Our target is a toxin of the RelE/ParE family, from a type II toxin-antitoxin system in Gammaproteobacteria: MMRVIYLESYQLSMELVIEHNASRHPENLPGHIDKLSEIQAAFETQVTENPKSCPVNYDLERYFGLQFREYHKDGYRILYRVDDSKAVIVTFIFMSQFQKTSRLLEQFVFRR

Our starting binder is a nanobody: QWQLVESGGGLVQAGGSLRLSCTASGFTSIIFGMAWYRQTAGNEREWVAFIGRRIGPYYAKSVKGRFTISRDNAKNTVYLQMNSLKPEDTAVYYCATTEFPRGLLRGFEYWGQGTPVTVSS

Co-folded model of the target and the binder:
């Protein structure tokens, strides 16, 4: 069974999602955190049982030279890679449905 | 052996001020953020304020403008400055935190023992 590793970029991107919601609806902060926790738990369940079940984002592979897969639930997306050699799942970005994946990768992973 | 230690509660007259502190120690993972909750007898805990590593502060509507949450990262301590206190603010105040990134945010999993605040009219 593969272990899930959460990168700093995942934390930073999730903080952006939280900040966006809280700036508009601060009273919803505890409920929003609970919702994101549910999505992360569902993600872990799916990818630890079936690491390659989520679609590959071929545009990102072309642009960055790395194979990224996307998990989708409830208007949110999680960007991850499967490292078969180390038997780990590496998570890169947590984002809302409307955010641009390549911009977040440049901002938090590749620091451009 | 994690600890969350609250302090600074007490008795104060309406219109007065108190400053609560919460110090976190012994956590092995990154603490995402810290929150204050309060509870009166027979009621559910009510969220008061939150401050994260890079986000916040955020406040419940009932305390916005009167309470200020702040953070001293060097001391792993958060503060709740409570001004213009009202009898309705009487409660046991709890600090709470969660760890990141091990799998889940897990909500606010870790809680202090609470510090009582009484605001007399």

The site is largely helical, running from Y10 to Q40 of the target, with Y6 joining from a strand. It mixes hydrophobic residues, such as M14, I18, L29 and I33, with the acidic E15 and E19. The binder reaches it through all three CDR loops and the framework residue W47. Numbering is sequential along each chain and follows no antibody scheme.

Every structure and binding outcome here is a computational prediction, with no measurement behind it. Each round is compared with the baseline, our best design so far.

## Round 1: R54->N/F100->H

In the binder's CDR2, R54 forms salt bridges with target E8 and E15 and rests against L12. In CDR3, F100 lies against target Y10, Q11 and M14. With asparagine and histidine in their places, predicted binding is much weaker. No reliable bound arrangement emerges. Losing charge pairing or hydrophobic surface could each be responsible.

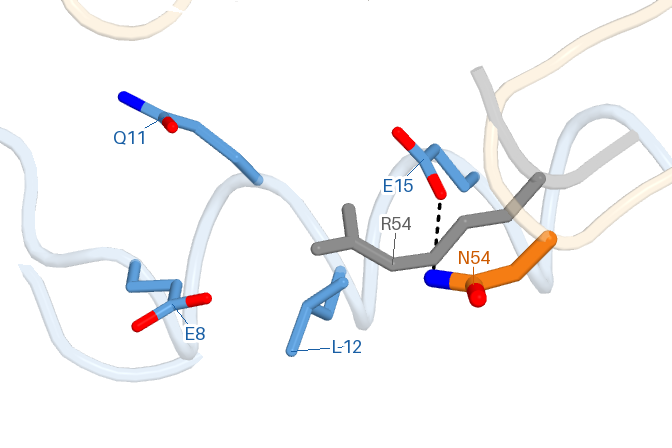
R54->N near target E8, Q11, L12 and E15, with the old side chain gray, the new one orange and target residues blue. Each close-up shows one of several predicted models, with close polar atoms joined by dashes; the text counts only contacts that most of the models share.

## Round 2: I55->T/R106->E

Binder I55 sits against target E15, I18 and E19, while binder R106 only grazes target S37. Substituting threonine and glutamate brings a large predicted loss, and the binder cannot be placed with confidence. Threonine may cover I18 poorly, though the charge reversal could also contribute.

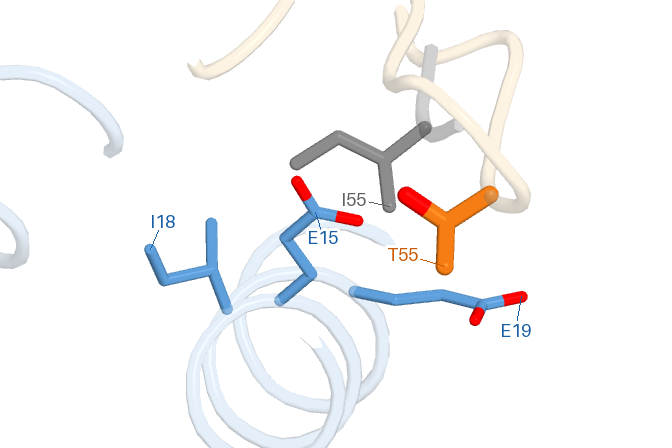
I55->T beside target E15, I18 and E19.

## Round 3: R54->Y

Now binder R54, the partner of target E8 and E15, changes alone. Tyrosine here is expected to reduce affinity. The model gives no dependable pose, but the likely reason is that a neutral ring cannot replace a positive charge beside those glutamates.

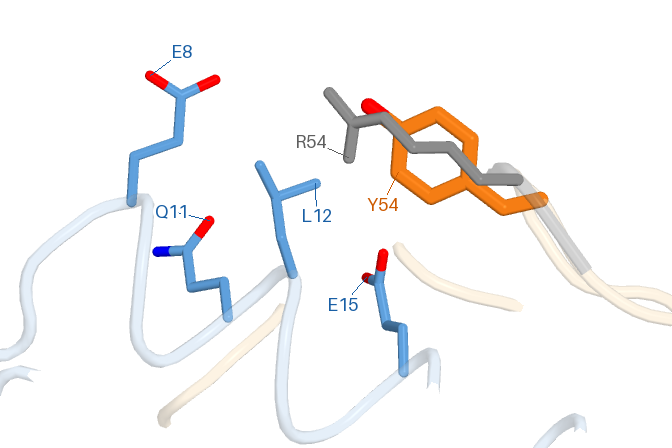
R54->Y with target E8, Q11, L12 and E15.

## Round 4: R54->Y/Y59->L

The same tyrosine substitution comes with a change at binder Y59, which just brushes target P26. Predicted binding is far weaker than the baseline's, again with no settled pose. The drop exceeds that for R54->Y alone, so leucine seems to add a cost, perhaps because an aromatic ring at 59 supports the binder's own structure.

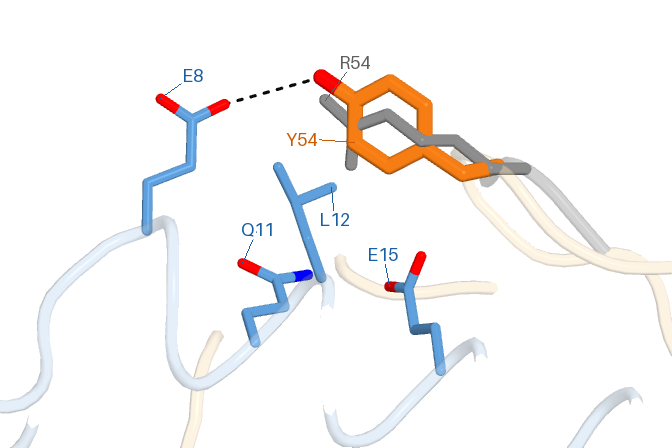
R54->Y in the double variant, near target E8, Q11, L12 and E15.

## Round 5: G103->A/L105->Y

In CDR3, G103 has no consistent contact with the target, and L105 lightly touches target S37 and Q40. Alanine and tyrosine leave predicted binding about the same, so we keep the starting design. A103 still finds no steady partner, while Y105 reaches target A41. Elsewhere, contacts are both gained and lost, and these may cancel out.

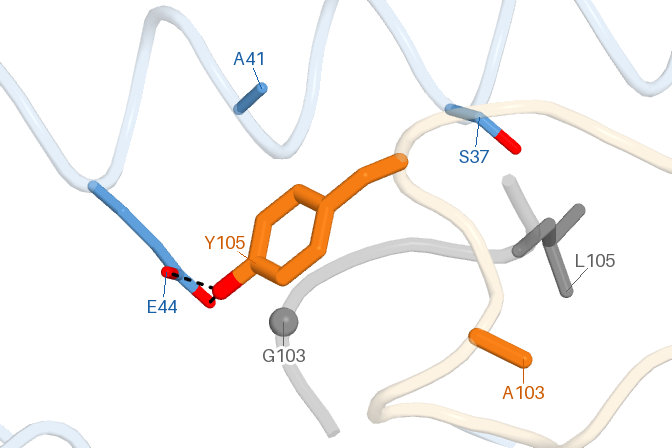
G103->A/L105->Y near target S37, A41 and E44, with the old binder laid onto the new pose.

## Round 6: I55->N/G103->V

We return to binder I55, on target E15, I18 and E19, and also change the unengaged G103. The result is a large predicted loss, with no trustworthy pose to inspect. As with threonine, a polar residue at 55 may be a poor match for I18, but valine could also strain CDR3.

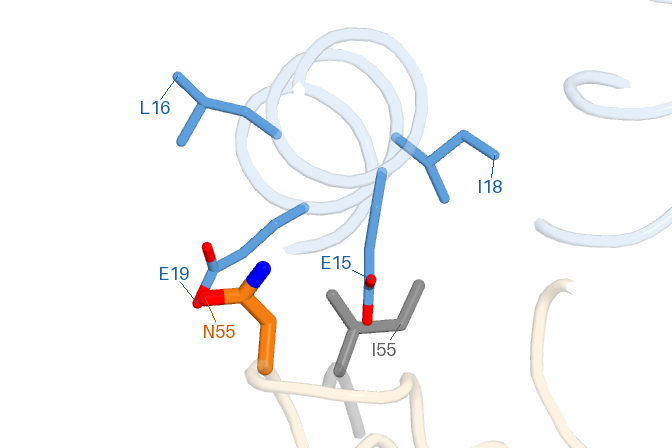
I55->N among target E15, L16, I18 and E19.

## Round 7: F32->R/L105->Q

F32, in CDR1, leans on target E15 and I18, and binder L105 skims target S37 and Q40. Arginine and glutamine are expected to reduce affinity sharply, and the binder's placement becomes uncertain. Arginine could in principle pair with E15, but it probably suits I18 less well than a phenyl ring does. We cannot separate its effect from the glutamine's.

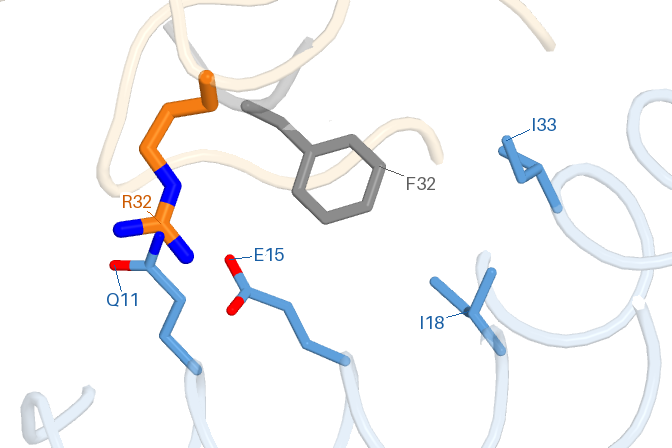
F32->R near target Q11, E15, I18 and I33, with the variant laid onto the earlier design's pose.

## Round 8: Y58->K/L104->D

Binder Y58 covers target A22, P26 and L29, and binder L104 meets target Q40. With both replaced by charged residues, predicted binding is weaker. No convincing complex is modelled. That nonpolar patch offers lysine's charge little, which may explain the loss, although the aspartate could share the blame.

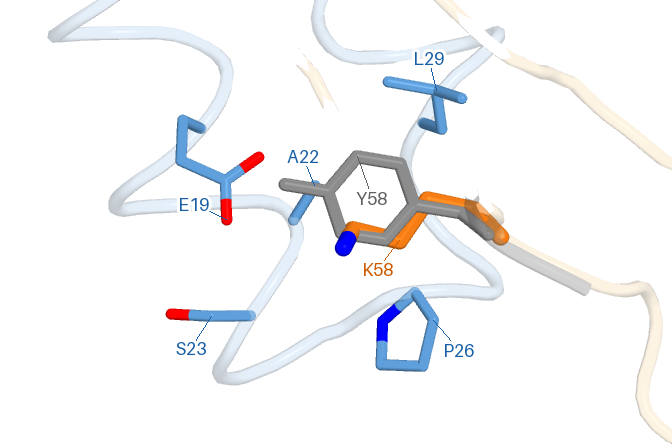
Y58->K with target E19, A22, S23, P26 and L29.

## Round 9: Y59->W/G103->Y

Here larger aromatics replace binder Y59, at the edge of target P26, and G103, which has no regular partner. Predicted affinity is essentially unchanged, and the baseline stays. W59 remains peripheral, while Y103 settles against target Q11 and M14. Binder F32 and W47 trade some contacts for others, so the added packing may simply redistribute the interface.

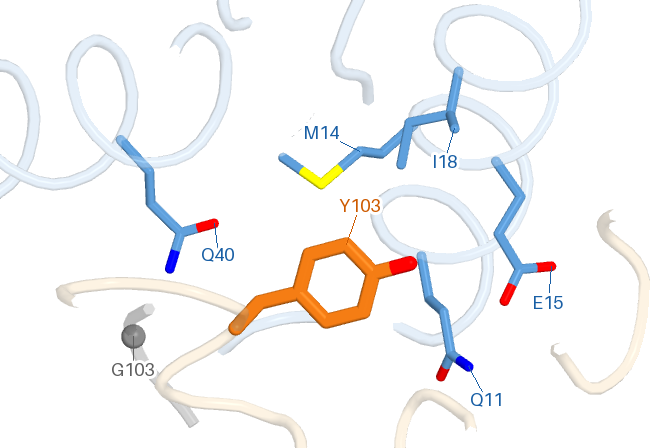
G103->Y near target Q11, M14, E15, I18 and Q40, with the old binder laid onto the new pose.

## Round 10: T98->A

T98, at the base of CDR3, makes no lasting contact with the target. Trimming it to alanine gives a predicted gain, and this becomes the baseline.

A98 does not engage the target either. Binder W47 exchanges target P26 for E27, binder P101 picks up target Y10, and binder F32 leaves target E15. These shifts do not readily explain the gain, which may come indirectly from how the loop sits.

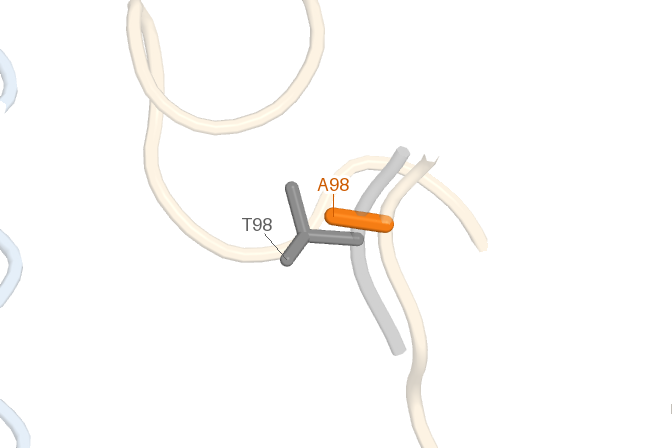
T98->A, with no target residue close enough to be drawn.

## Round 11: F100->I/R102->L

In this baseline, binder F100 contacts target Q11 and M14, and binder R102 just reaches target Q40. With isoleucine and leucine, predicted binding is much weaker.

Yet L102 nestles among target M14, I33, L36 and S37 and makes a backbone hydrogen bond to Q40. I100 makes one to Q11 but loses M14. The whole pose shifts, costing binder W47, R54 and I55 their packing against target L29, L12 and E15, respectively. The local gains apparently come at the expense of the wider fit.

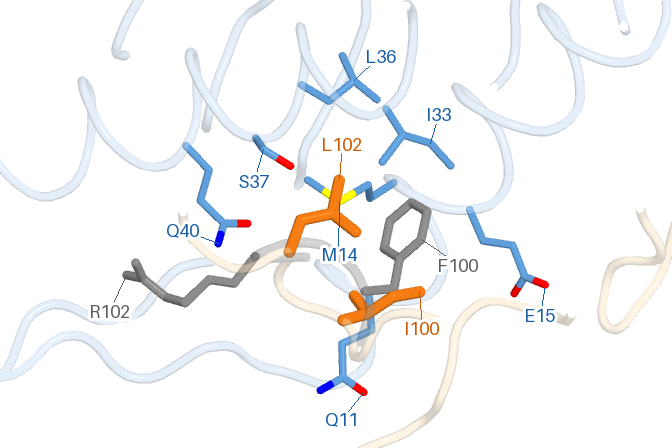
F100->I/R102->L near target Q11, M14, I33, L36, S37 and Q40, with the old binder laid onto the new pose.

## Round 12: R102->Q/L104->G

Binder R102, on the fringe of target Q40, now changes along with L104, which in this baseline has a backbone hydrogen bond to target S37. The pair is expected to enhance affinity, and we carry both forward with A98.

The new residues touch the target only lightly, Q102 at Y6 and G104 at Y6, Y10 and Q40. Among other shifts, binder F32 regains target E15 and binder F50 gains I33, while binder F100 loses M14. Glycine may let CDR3 adopt a better-fitting shape, but neither substitution is tested alone.

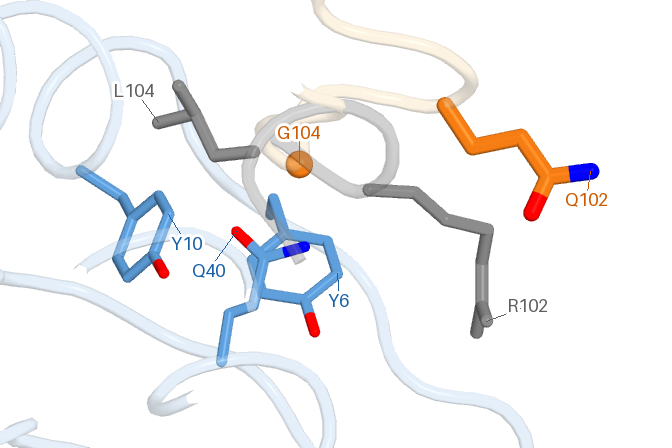
R102->Q/L104->G near target Y6, Y10 and Q40, with the old binder laid onto the new pose.

## Round 13: Y58->I

Binder Y58 still spans target A22, P26 and L29, and isoleucine keeps the position hydrophobic. This substitution is a predicted loss. I58 holds A22 and P26 but misses L29, and the binder also loses packing from W47 to target P26 and from R54 to target L12. A flat ring seems to span this patch better than a short, branched chain.

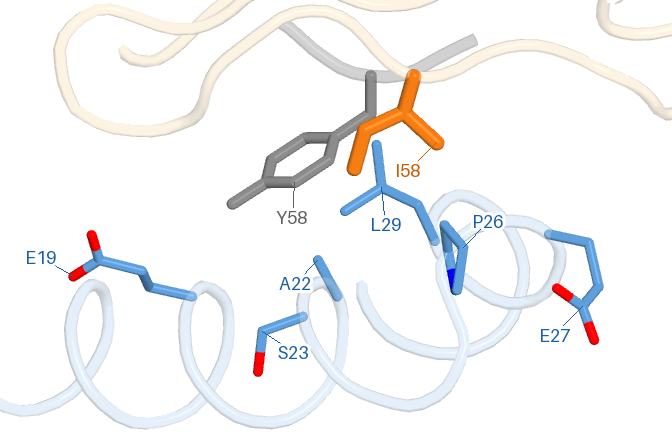
Y58->I facing target E19, A22, S23, P26, E27 and L29.

## Round 14: L105->F

By now binder L105 lies against target M14 and L36, with a backbone hydrogen bond to Q40. Phenylalanine makes no appreciable difference to predicted binding, so leucine stays. The ring keeps those contacts and adds target I18 and I33, but binder F32 and F50 both lose I33. It may merely take over surface that its neighbours already covered.

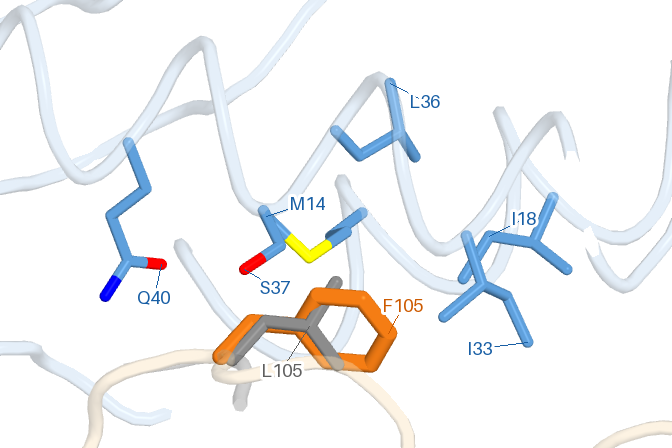
L105->F among target M14, I18, I33, L36, S37 and Q40.

## Round 15: R53->E

Binder R53 hydrogen-bonds to target Q11 and forms a salt bridge with E15. We reverse its charge, and predicted affinity holds about level, leaving the baseline in place.

E53 has no stable target contact, and binder G103 loses its backbone hydrogen bond to Q11. Meanwhile, binder Y58 gains hydrogen bonds to target E19 and the backbone of S23, which may compensate. So a salt bridge in a model is not necessarily essential.

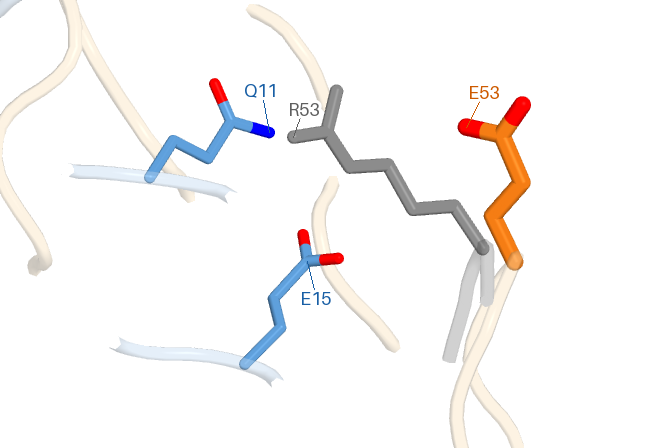
R53->E beside target Q11 and E15.

## Round 16: Y58->H/P101->R

Histidine replaces binder Y58 over target A22, P26 and L29, and arginine replaces P101, which now has no persistent target contact. Predicted binding is stronger, and both substitutions join the baseline.

H58 keeps the whole patch and adds a hydrogen bond to target E19, as does the backbone of binder G56. In CDR3, F100 recovers target M14 and L105 gains S37. A compact ring that can also hydrogen-bond plausibly suits this border between nonpolar and acidic surface. R101 has no steady partner, but it could contribute through charge or loop shape.

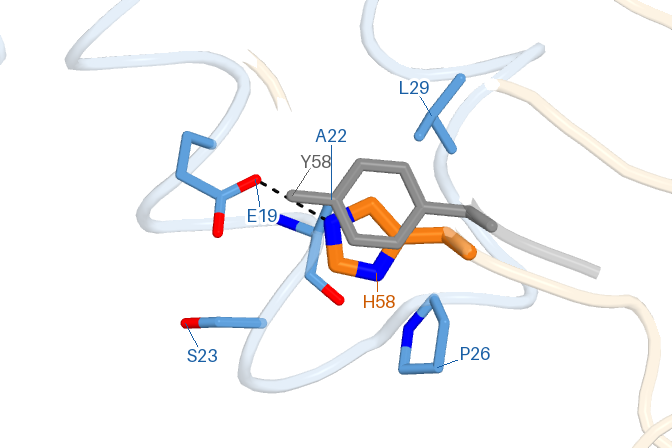
Y58->H with target E19, A22, S23, P26 and L29.

## Round 17: G103->L

Binder G103 makes a backbone hydrogen bond to target Q11 in this baseline. Giving it a leucine side chain produces a large predicted loss.

Its backbone now bonds to target Q40 instead, and binder L105 gains a backbone bond to S37, suggesting a rearranged loop. The Q11 bond also vanishes in round 15 without a net cost, so loop shape is the likelier cause. Alanine and tyrosine are tolerated here in earlier double variants, but those start from a loop in which G103 is unengaged.

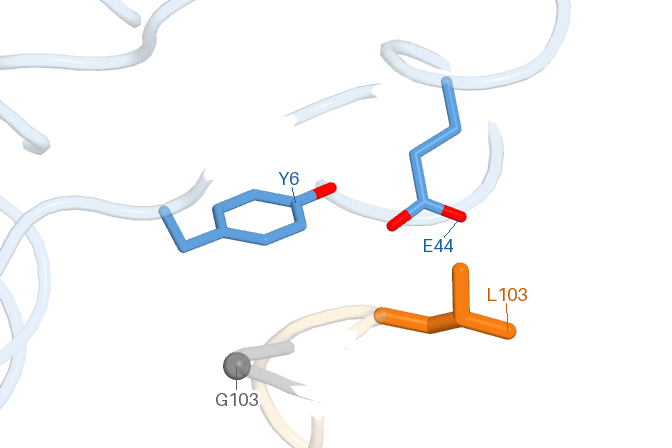
G103->L near target Y6 and E44, with the old binder laid onto the new pose.

## Round 18: I55->H

Binder I55, still against target E15, I18 and E19, now changes on its own. Histidine is expected to reduce affinity greatly. H55 keeps the glutamates but loses I18, and binder R54, G103 and L105 lose contacts too. Together with the threonine and asparagine variants, this suggests that position 55 needs a hydrophobic side chain fitted to I18.

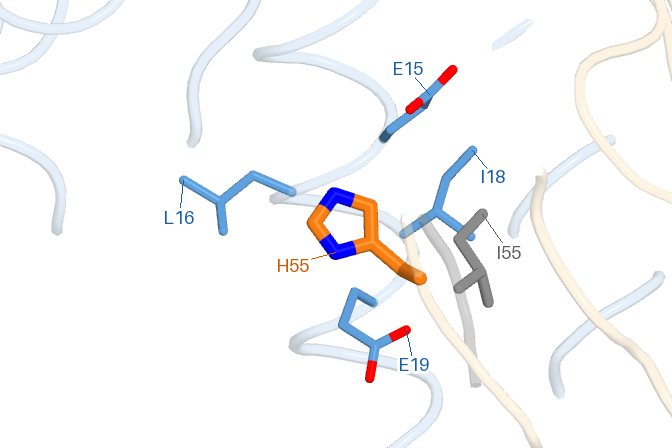
I55->H beside target E15, L16, I18 and E19.

## The resulting design

The best design overall comes from round 16 and carries Y58->H/T98->A/P101->R/R102->Q/L104->G. Its predicted binding is much stronger than the starting nanobody's, and its interface is modelled with confidence.

Here is its sequence: QWQLVESGGGLVQAGGSLRLSCTASGFTSIIFGMAWYRQTAGNEREWVAFIGRRIGPHYAKSVKGRFTISRDNAKNTVYLQMNSLKPEDTAVYYCATAEFRQGGLRGFEYWGQGTPVTVSS

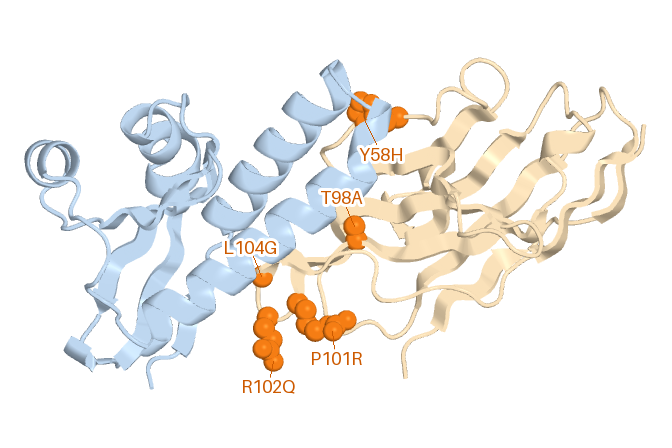
The whole final complex, with the target pale blue, the binder pale orange and the side chains that differ from the start as orange spheres.

## What this target wants

In CDR2, the predictions favor hydrophobic isoleucine at 55, against target I18, and arginine at 54, near target L12 and E15. The charge at neighbouring position 53 appears less important. At 58 they favor a ring spanning target A22, P26 and L29, with the histidine of the best design also bonding to E19.

Around these positions, binder aromatics cover the helical surface: F32 on target E15 and I18, W47 on P26 and P30, F50 on L29 and I33, F100 on Q11, M14 and E15, and F108 on P30 and I33. None is varied alone, so their individual importance is inferred mainly from their contacts.

In CDR3, the predictions favor alanine at 98, glycine at 103, and the pairing of Q102 with G104. Either leucine or phenylalanine serves at 105, against target M14, I33 and L36.

They argue against polar residues at 55, giving up the positive charge at 54 or the ring at 58, and adding bulk at 103 once it engages the target. They also give no reward for extra hydrophobic contacts that displace packing the binder already has.